Designing a minibinder against a Bacteroidota deoxynucleoside kinase domain protein

The target is a deoxynucleoside kinase domain-containing protein from Bacteroidota. Its binding site centres on two helices, one near each end of the sequence, with adjoining strand and loop residues.

Target sequence: MYPKHIAIAGNIGAGKTRLTGELSVALGWEASLEEPEKNAFTELFYADMQRWGFTMQISFLYSRIKKLKEIRLGKQSVVQDRTLYEDIYVFAQNLRNMGLMLPQEYDCYKNLFLEVHSVVKPPDLLIYLRAPVDVLLGRIRRRNRPFEEGVQPEYLAHLNVLYEEWIAQYELGPVMICEVNSVGYMDAQEEIAEVVAGVMEHLS

Starting binder, 72 residues: MKSEITKRFERHVKEEGDKLTPREKNIVKGYSQLQQDEDDEELDATLKRILSSPAVPESVKKFLRRFFLGED

Here is the predicted structure of the unmutated complex.
């Protein structure tokens, strides 16, 4: 049996990183984590979004391509935190909508994405963590990450719209939607058992 | 204050971490990642719920019981 690739998608604060860790423990699979704090442009972007928006998006896409190459060449099943589809359909799209990427920058980014997309295999299963804005904000505030300190409800709402639009159009493989309705970890505990069972069913 | 599960985990990582299989290393790395965002009570609860799930592979449960709970 060949290695499997699960990808987890969801807005800021939806619990992607936690679920990735939980599935890695439960299945013994390699975790491929998004590490925004290690992106060289994250702090620059939050200081001057228009100057650094495109550069930060390119840096994230570069990191994503490296991780996808490792997954394709690797010998182990992988749980991946975030996707290249979110990079274009959610985050780059949002920067364009906010006027923080020039039309030429967005077109360049989109063309690069299309070239990458033409040569990568989609995940065997996409898990989408759907959460209302108030839950997302509550979870962000509780974990208290410095670079997320300024995240506003309106920003999360804009991203949620883009996530729902993308998921509605996603046809690259099966999608498992997990409703995240609580800030508390106790609800997440019941969800992990259901998530693991759903994963095993979809991949069987 | 560290739980007994976390203390045992940390001891086994120090003593046998280099001898783990790739799958076991993935489990250890996953747990270490959870430690960054969860306190010990949350981690203990998460581990127990994973162990109770019939969908989790028995080989994973056997490792978890040995490495985290001190069971044979």
């Amino acid at each position: 049996m060949y290695p499997k690739h699960i990808a987890i998608a969801g807005n800021i604060g939806a619990g992607k990183t936690r679920l990735t860790g939980e599935l890695s423990v439960a299945l013994g699979w390699e975790a491929s984590l998004e590490e925004p704090e290690k992106n060289a442009f994250t702090e620059l972007f939050y200081a001057d979004m228009q100057r650094w928006g495109f550069t930060m998006q390119i840096s994230f896409l570069y990191s994503r391509i490296k991780k996808l190459k490792e997954i394709r060449l690797g010998k182990q099943s992988v749980v991946q935190d975030r996707t290249l589809y979110e990079d274009i359909y959610v985050f780059a799209q949002n920067l364009r909508n906010m006027g923080l990427m020039l039309p030429q920058e967005y077109d360049c980014y989109k063309n690069l994405f299309l070239e990458v997309h033409s040569v990568v295999k989609p995940p065997d299963l996409l898990i989408y963590l759907r959460a209302p804005v108030d839950v997302l904000l509550g979870r962000i505030r509780r974990r208290n990450r410095p670079f997320e300190e300024g995240v506003q409800p309106e920003y999360l709402a804009h991203l949620n719209v883009l996530y729902e639009e993308w998921i509605a159009q996603y046809e690259l493989g099966p999608v498992m939607i997990c409703e995240v309705n609580s800030v508390g970890y106790m609800d997440a505990q019941e969800e992990i058992a259901e998530v693991v069972a759903g994963v095993m069913e979809h991949l069987s | 204050m560290k739980s007994e599960i976390t203390k045992r985990f940390e001891r086994h990582v120090k003593e046998e971490g280099d001898k783990l299989t790739p799958r076991e290393k993935n489990i250890v790395k996953g747990y270490s990642q959870l430690q960054q965002d969860e306190d010990d009570e949350e981690l203990d609860a998460t581990l127990k719920r994973i162990l109770s799930s019939p969908a989790v592979p028995e080989s994973v449960k056997k490792f978890l019981r040995r490495f985290f709970l001190g069971e044979d």

All structures here are computer models, and all effects on binding are predicted from them rather than measured. Each variant is made from, and compared with, the best design so far, called the template.

1. In the binder, Arg23 hydrogen-bonds to the backbone of target Leu27 and rests on Gly28, while Pro57 grazes target Ala26 and Leu27. Is R23E/P57V a cause for worry? Result: Yes, binding is predicted to worsen greatly. The variant has no reliable modelled pose, so contacts cannot explain the loss.

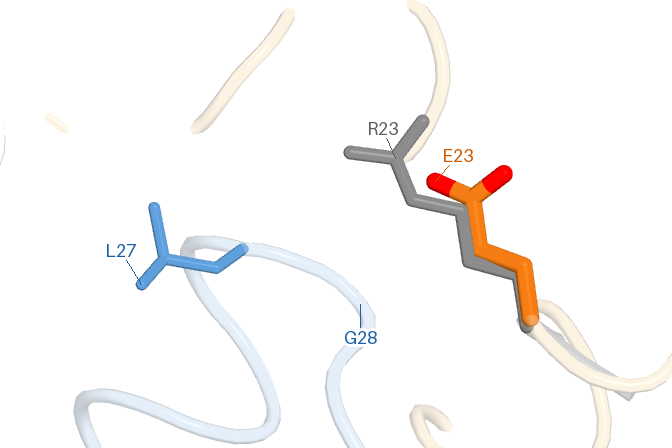
R23E beside target Leu27 and Gly28, with the old side chain gray, the new one orange and target residues blue. These views use one predicted model apiece and draw its polar contacts as dashes; the discussion ignores those that don't recur across predictions.

2. Binder Gly30 lightly touches target Gly21, Ser24 and Val25, and binder Ile50 sits against target Val25 and Ala26. Is G30N/I50M an improvement or a liability? Result: It is a large predicted liability. No dependable pose emerges. Crowding against the target helix is possible, but neither change is tested alone.

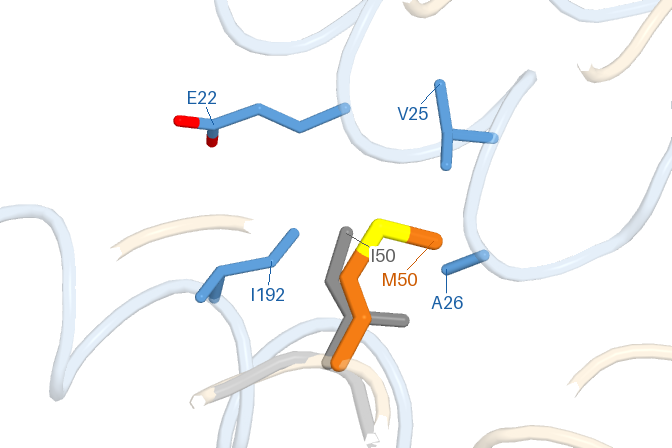
I50M, overlaid on the template's pose, with target Glu22, Val25, Ala26 and Ile192.

3. Binder Pro22 grazes target Gln76, and Val56, in a binder loop, rests on target Ala26. Where does P22L/V56E land relative to the template? Result: Far below it in predicted binding. Leu22 meets Gln76, Glu56 stays on Ala26, and binder Ala55 loses target Val196. Placing a charge on this nonpolar patch probably costs more than new polar bonds to target Glu22 elsewhere can repay.

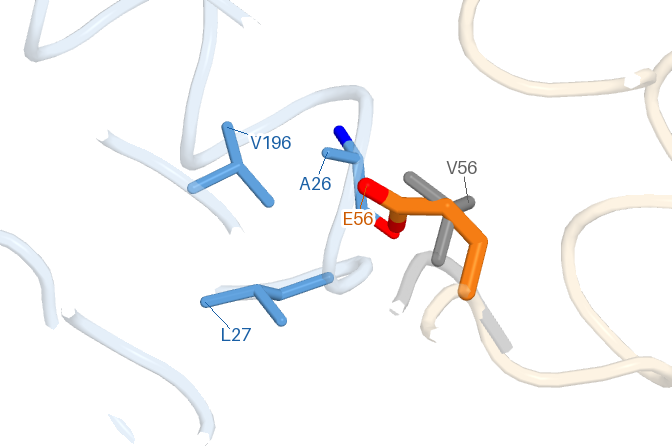
V56E with target Ala26, Leu27 and Val196.

4. Binder Arg49, in helix 3, lies against target Gln189, while binder Pro22 just reaches target Gln76. How does P22E/R49D affect binding? Result: Positively, in the prediction, and this variant becomes the template. Binder Glu22 still makes little contact. Asp49 touches target Ile192 and hydrogen-bonds to the backbone of Ile192 and Ala193. Backbone NH groups at the start of a helix suit a carboxylate, which may outweigh repulsion from nearby target Glu191, though the two changes are not separated.

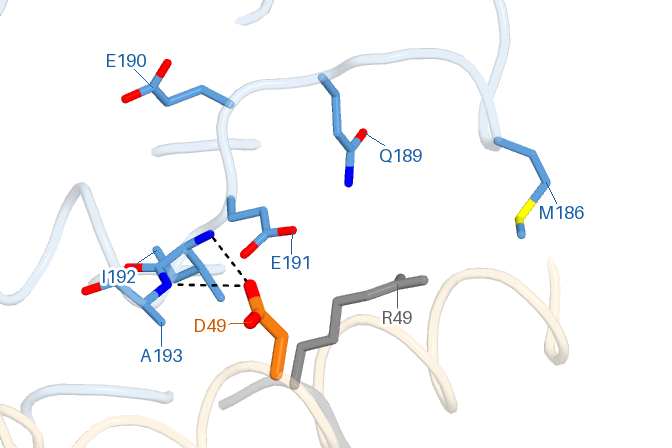
R49D with target Gln189, Glu191, Ile192 and Ala193.

5. Binder Leu34 lies across target Arg18, Gly21 and Glu22, and the binder's own Glu22 skims target Gln76. True or false: E22R/L34I strengthens binding? Result: False; predicted binding gets much weaker. With no trustworthy pose, the cause is uncertain. Isoleucine branches closer to the backbone and may fit poorly, but the charge reversal could also matter.

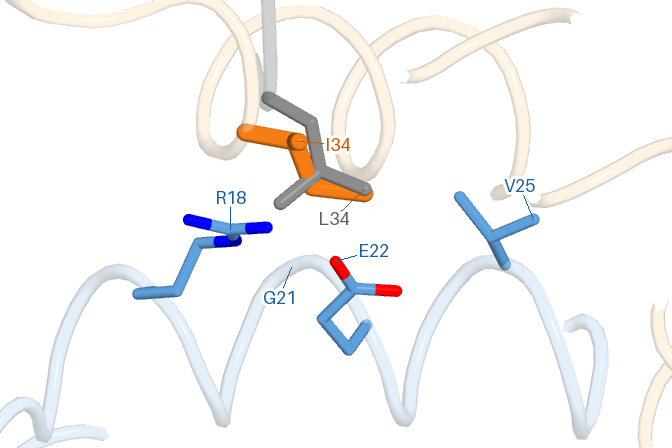
L34I with target Arg18, Gly21, Glu22 and Val25.

6. Binder Glu38, in a loop, forms a salt bridge with target Arg18, and binder Ile50 contacts target Val25, Ala26 and Ile192. After E38G/I50M, how well does the design bind? Result: It is expected to bind far less well. Gly38 has no lasting contact, and Met50 trades Ile192 for target Glu22. Binder Asp49 and Ser53 also lose their packing against target Ile192 and Ala193, suggesting a looser hold on both target helices.

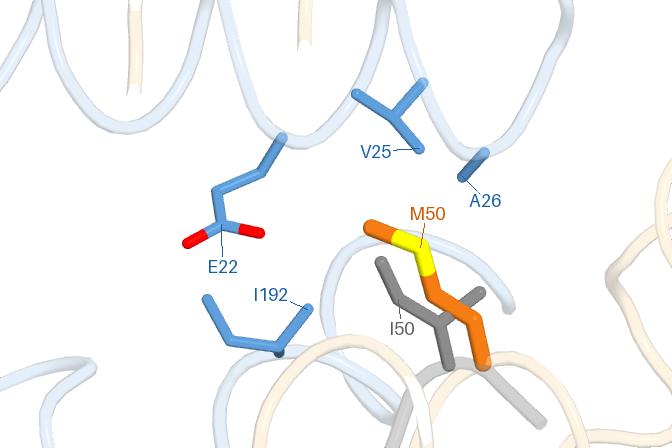
I50M with target Glu22, Val25, Ala26 and Ile192.

7. Binder Arg23 bonds to the backbone of target Leu27, and binder Thr46 touches target Glu22. Should we fear that R23Q/T46I harms binding? Result: No, it is predicted to enhance it, and both changes enter the template. Gln23 gives up the bond but stays on target Gly28. Ile46 keeps Glu22 and adds target Tyr185, which now also hydrogen-bonds to binder Asp49. Nonpolar contact with the ring plausibly contributes to the pair's gain.

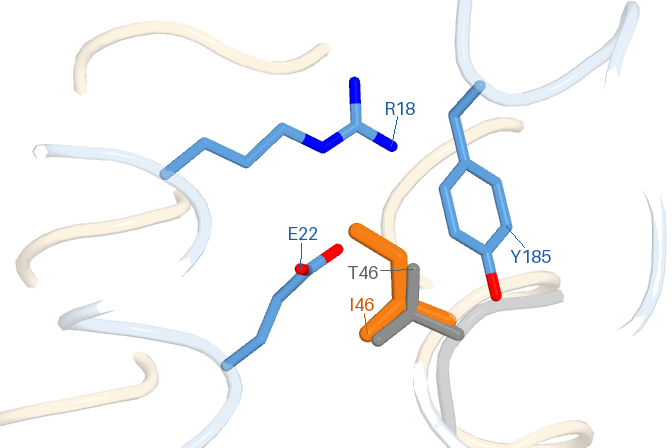
T46I with target Arg18, Glu22 and Tyr185.

8. Binder Gly30 skims target Gly21, Ser24 and Val25, binder Glu38 pairs with target Arg18, and binder Ser52 grazes target Ala193. Does G30D/E38H/S52D help or hinder? Result: It greatly hinders predicted binding. No reliable pose is found. Both variants that add a side chain at position 30 fare badly, hinting at limited room, although both carry other changes.

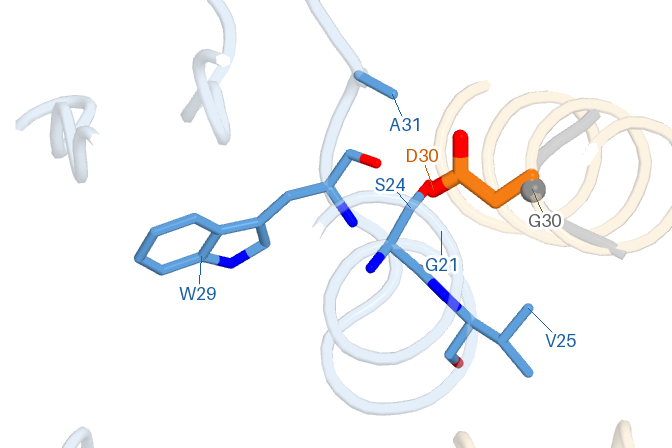
G30D, overlaid on the template's pose, with target Gly21, Ser24, Val25, Trp29 and Ala31.

9. Binder Glu38 pairs with target Arg18, binder Ile46 meets target Glu22 and Tyr185, and binder Val56 touches target Ala26 and Val196. Where does E38D/I46T/V56E stand against the template? Result: Far below it, by prediction. The pose is uncertain, but undoing T46I and again charging position 56 may both sacrifice nonpolar contact.

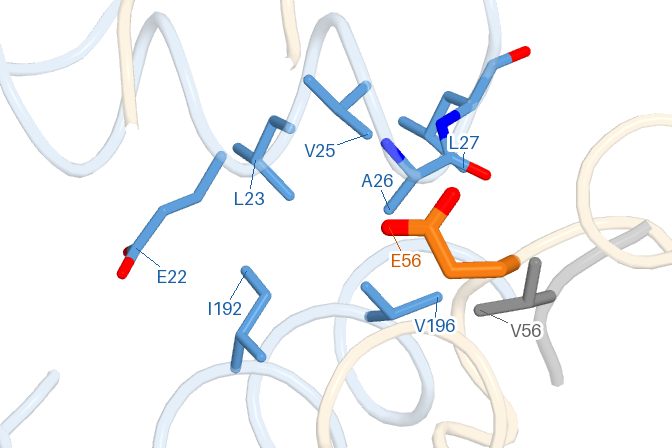
V56E, overlaid on the template's pose, with target Val25, Ala26, Leu27 and Val196.

10. Binder Gln33 touches target Leu33 and bonds to the backbone of target Thr17. Binder Ser32 has no stable contact, and binder Glu38 still pairs with target Arg18. What does S32E/Q33I/E38N do to binding? Result: It improves predicted binding, and all three changes are carried forward. Ile33 lies against target Gly21 and Leu33, Asn38 hydrogen-bonds to Arg18, and Glu32 stays free. Binder Val56 loses target Val196. Better nonpolar fit at position 33 may contribute, and the salt bridge from position 38 appears dispensable in this combination.

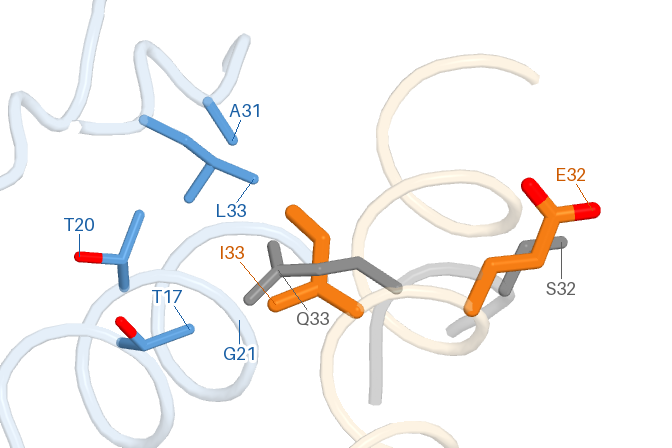
Q33I and S32E with target Thr17, Thr20, Gly21, Ala31 and Leu33.

11. Binder Glu16, in helix 1, has no lasting target contact, while binder Ile33 covers target Gly21 and Leu33. True or false: E16N/I33R tightens binding? Result: False; computed binding weakens. Asn16 stays free, and Arg33 keeps Leu33 but loses Gly21. A long, charged side chain probably suits this patch less well than a compact, nonpolar one.

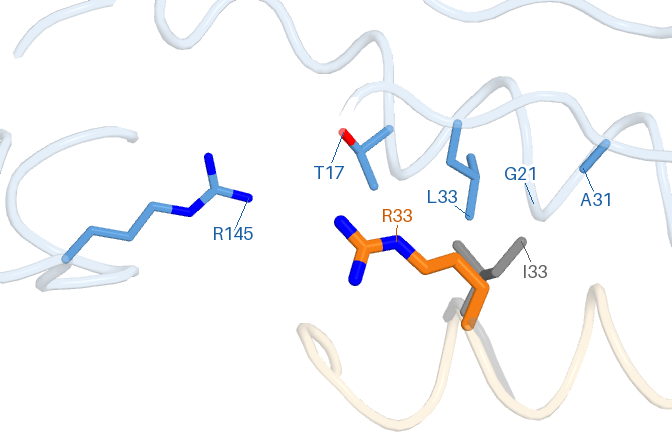
I33R with target Thr17, Gly21, Leu33 and Arg145.

12. Binder Asp37, at the end of helix 2, forms salt bridges with target Arg143 and Arg145, and binder Val56 rests on target Ala26. How well does the design bind after D37P/V56I? Result: Much less well, the models suggest. Pro37 loses both bridges, whereas Ile56 keeps Ala26. The missing charge pairing is the likelier cause, despite some added packing elsewhere.

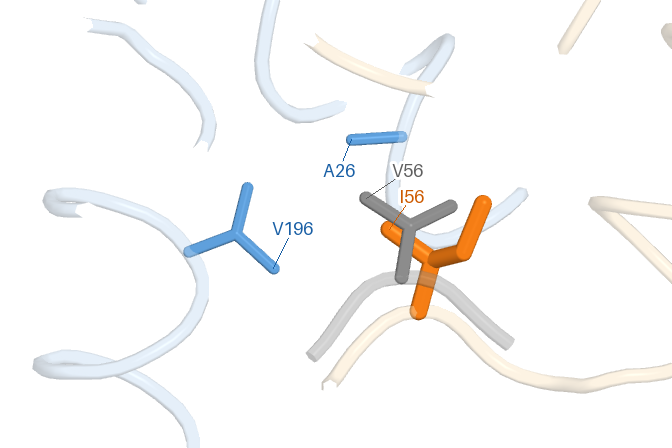
V56I with target Ala26 and Val196.

13. Binder Ile27 sits on target Val25 and Gly28, binder Ile33 on target Gly21 and Leu33, and binder Asn38 bonds to target Arg18. Is there reason to worry about I27L/I33V/N38L? Result: Yes, binding is predicted to worsen. Binder Leu27 and Val33 keep the same partners, while Leu38 touches Arg18 without a hydrogen bond. That lost bond, or subtly poorer packing, may be responsible.

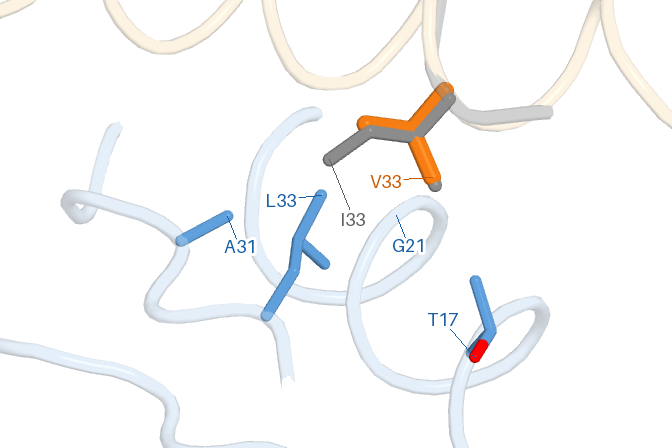
I33V with target Thr17, Gly21, Ala31 and Leu33.

14. Binder Ile50 nestles among target Val25, Ala26 and Ile192. Binder Glu22 grazes target Gln76, and binder Pro57 skims target Ala26 and Leu27. Is E22Q/I50F/P57W an asset or a liability? Result: A large liability for predicted binding. There is no dependable pose to inspect, though the aromatic rings may be too bulky around Ala26.

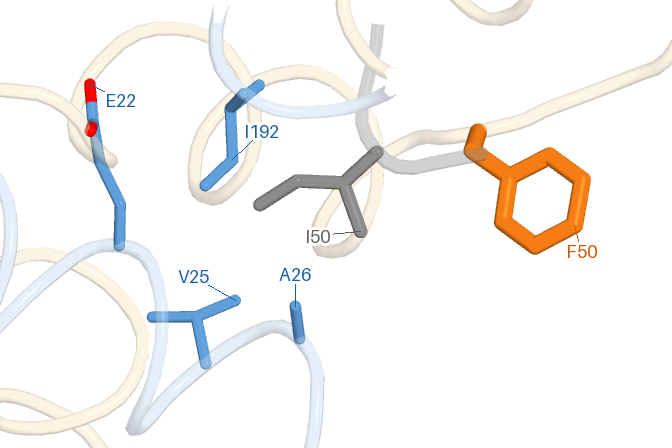
I50F, overlaid on the template's pose, with target Glu22, Val25, Ala26 and Ile192.

15. Binder Asp37 pairs with target Arg143 and Arg145, and binder Glu41 leans on target Met186. Where does D37P/E41Y land relative to the template? Result: Far below it in predicted binding. Neither new residue holds a steady contact. Both variants containing D37P suffer badly, which points to the lost salt bridges, although proline may also distort the backbone.

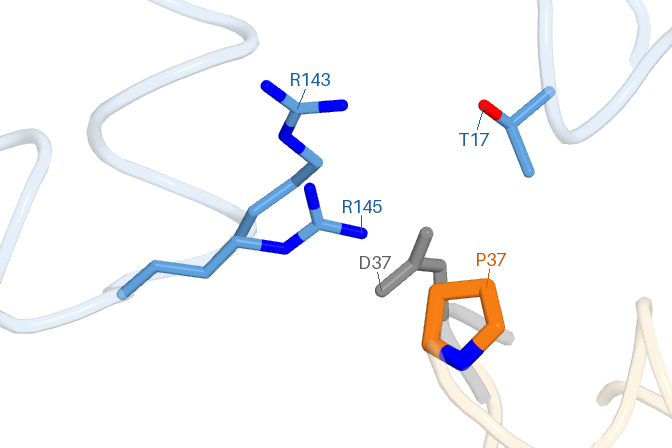
D37P with target Thr17, Arg143 and Arg145.

The best design is variant 10, which carries P22E/R23Q/S32E/Q33I/E38N/T46I/R49D and is predicted to bind far better than the starting binder.

Final sequence: MKSEITKRFERHVKEEGDKLTEQEKNIVKGYEILQQDNDDEELDAILKDILSSPAVPESVKKFLRRFFLGED

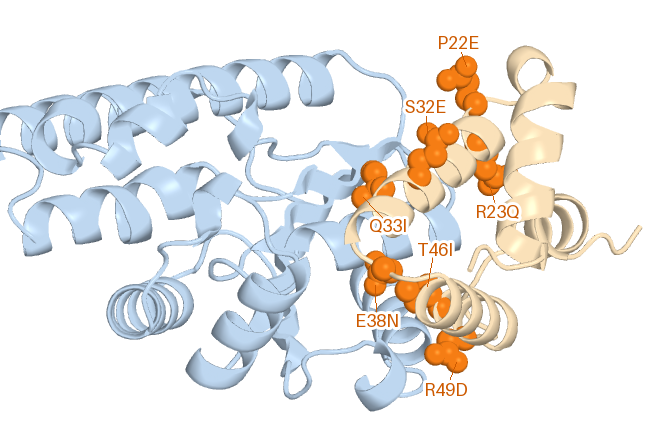
The final complex, with the target pale blue, the binder pale orange and side chains that differ from the start as orange spheres.

Against this target, the predictions favor aliphatic side chains along the target helix bearing Gly21, Val25 and Ala26: binder Ile27, Ile33, Leu34, Ile46, Ile50 and Val56. Ile46 and Ile50 also reach target Tyr185 and Ile192, respectively. Binder Asn26 adds hydrogen bonds, and binder Ala55, Val60 and Leu64 extend the nonpolar surface, though none of these four is varied.

Around that core, the predictions favor short polar side chains on the binder: Asp37 facing target Arg143 and Arg145, Asn38 bonding to target Arg18, and Asp49 bonding to target Tyr185. They disfavor charge at binder positions 33 and 56, methionine or phenylalanine at 50, asparagine or aspartate in place of Gly30, and proline at 37. Every variant combines changes, so each single-position preference remains an inference.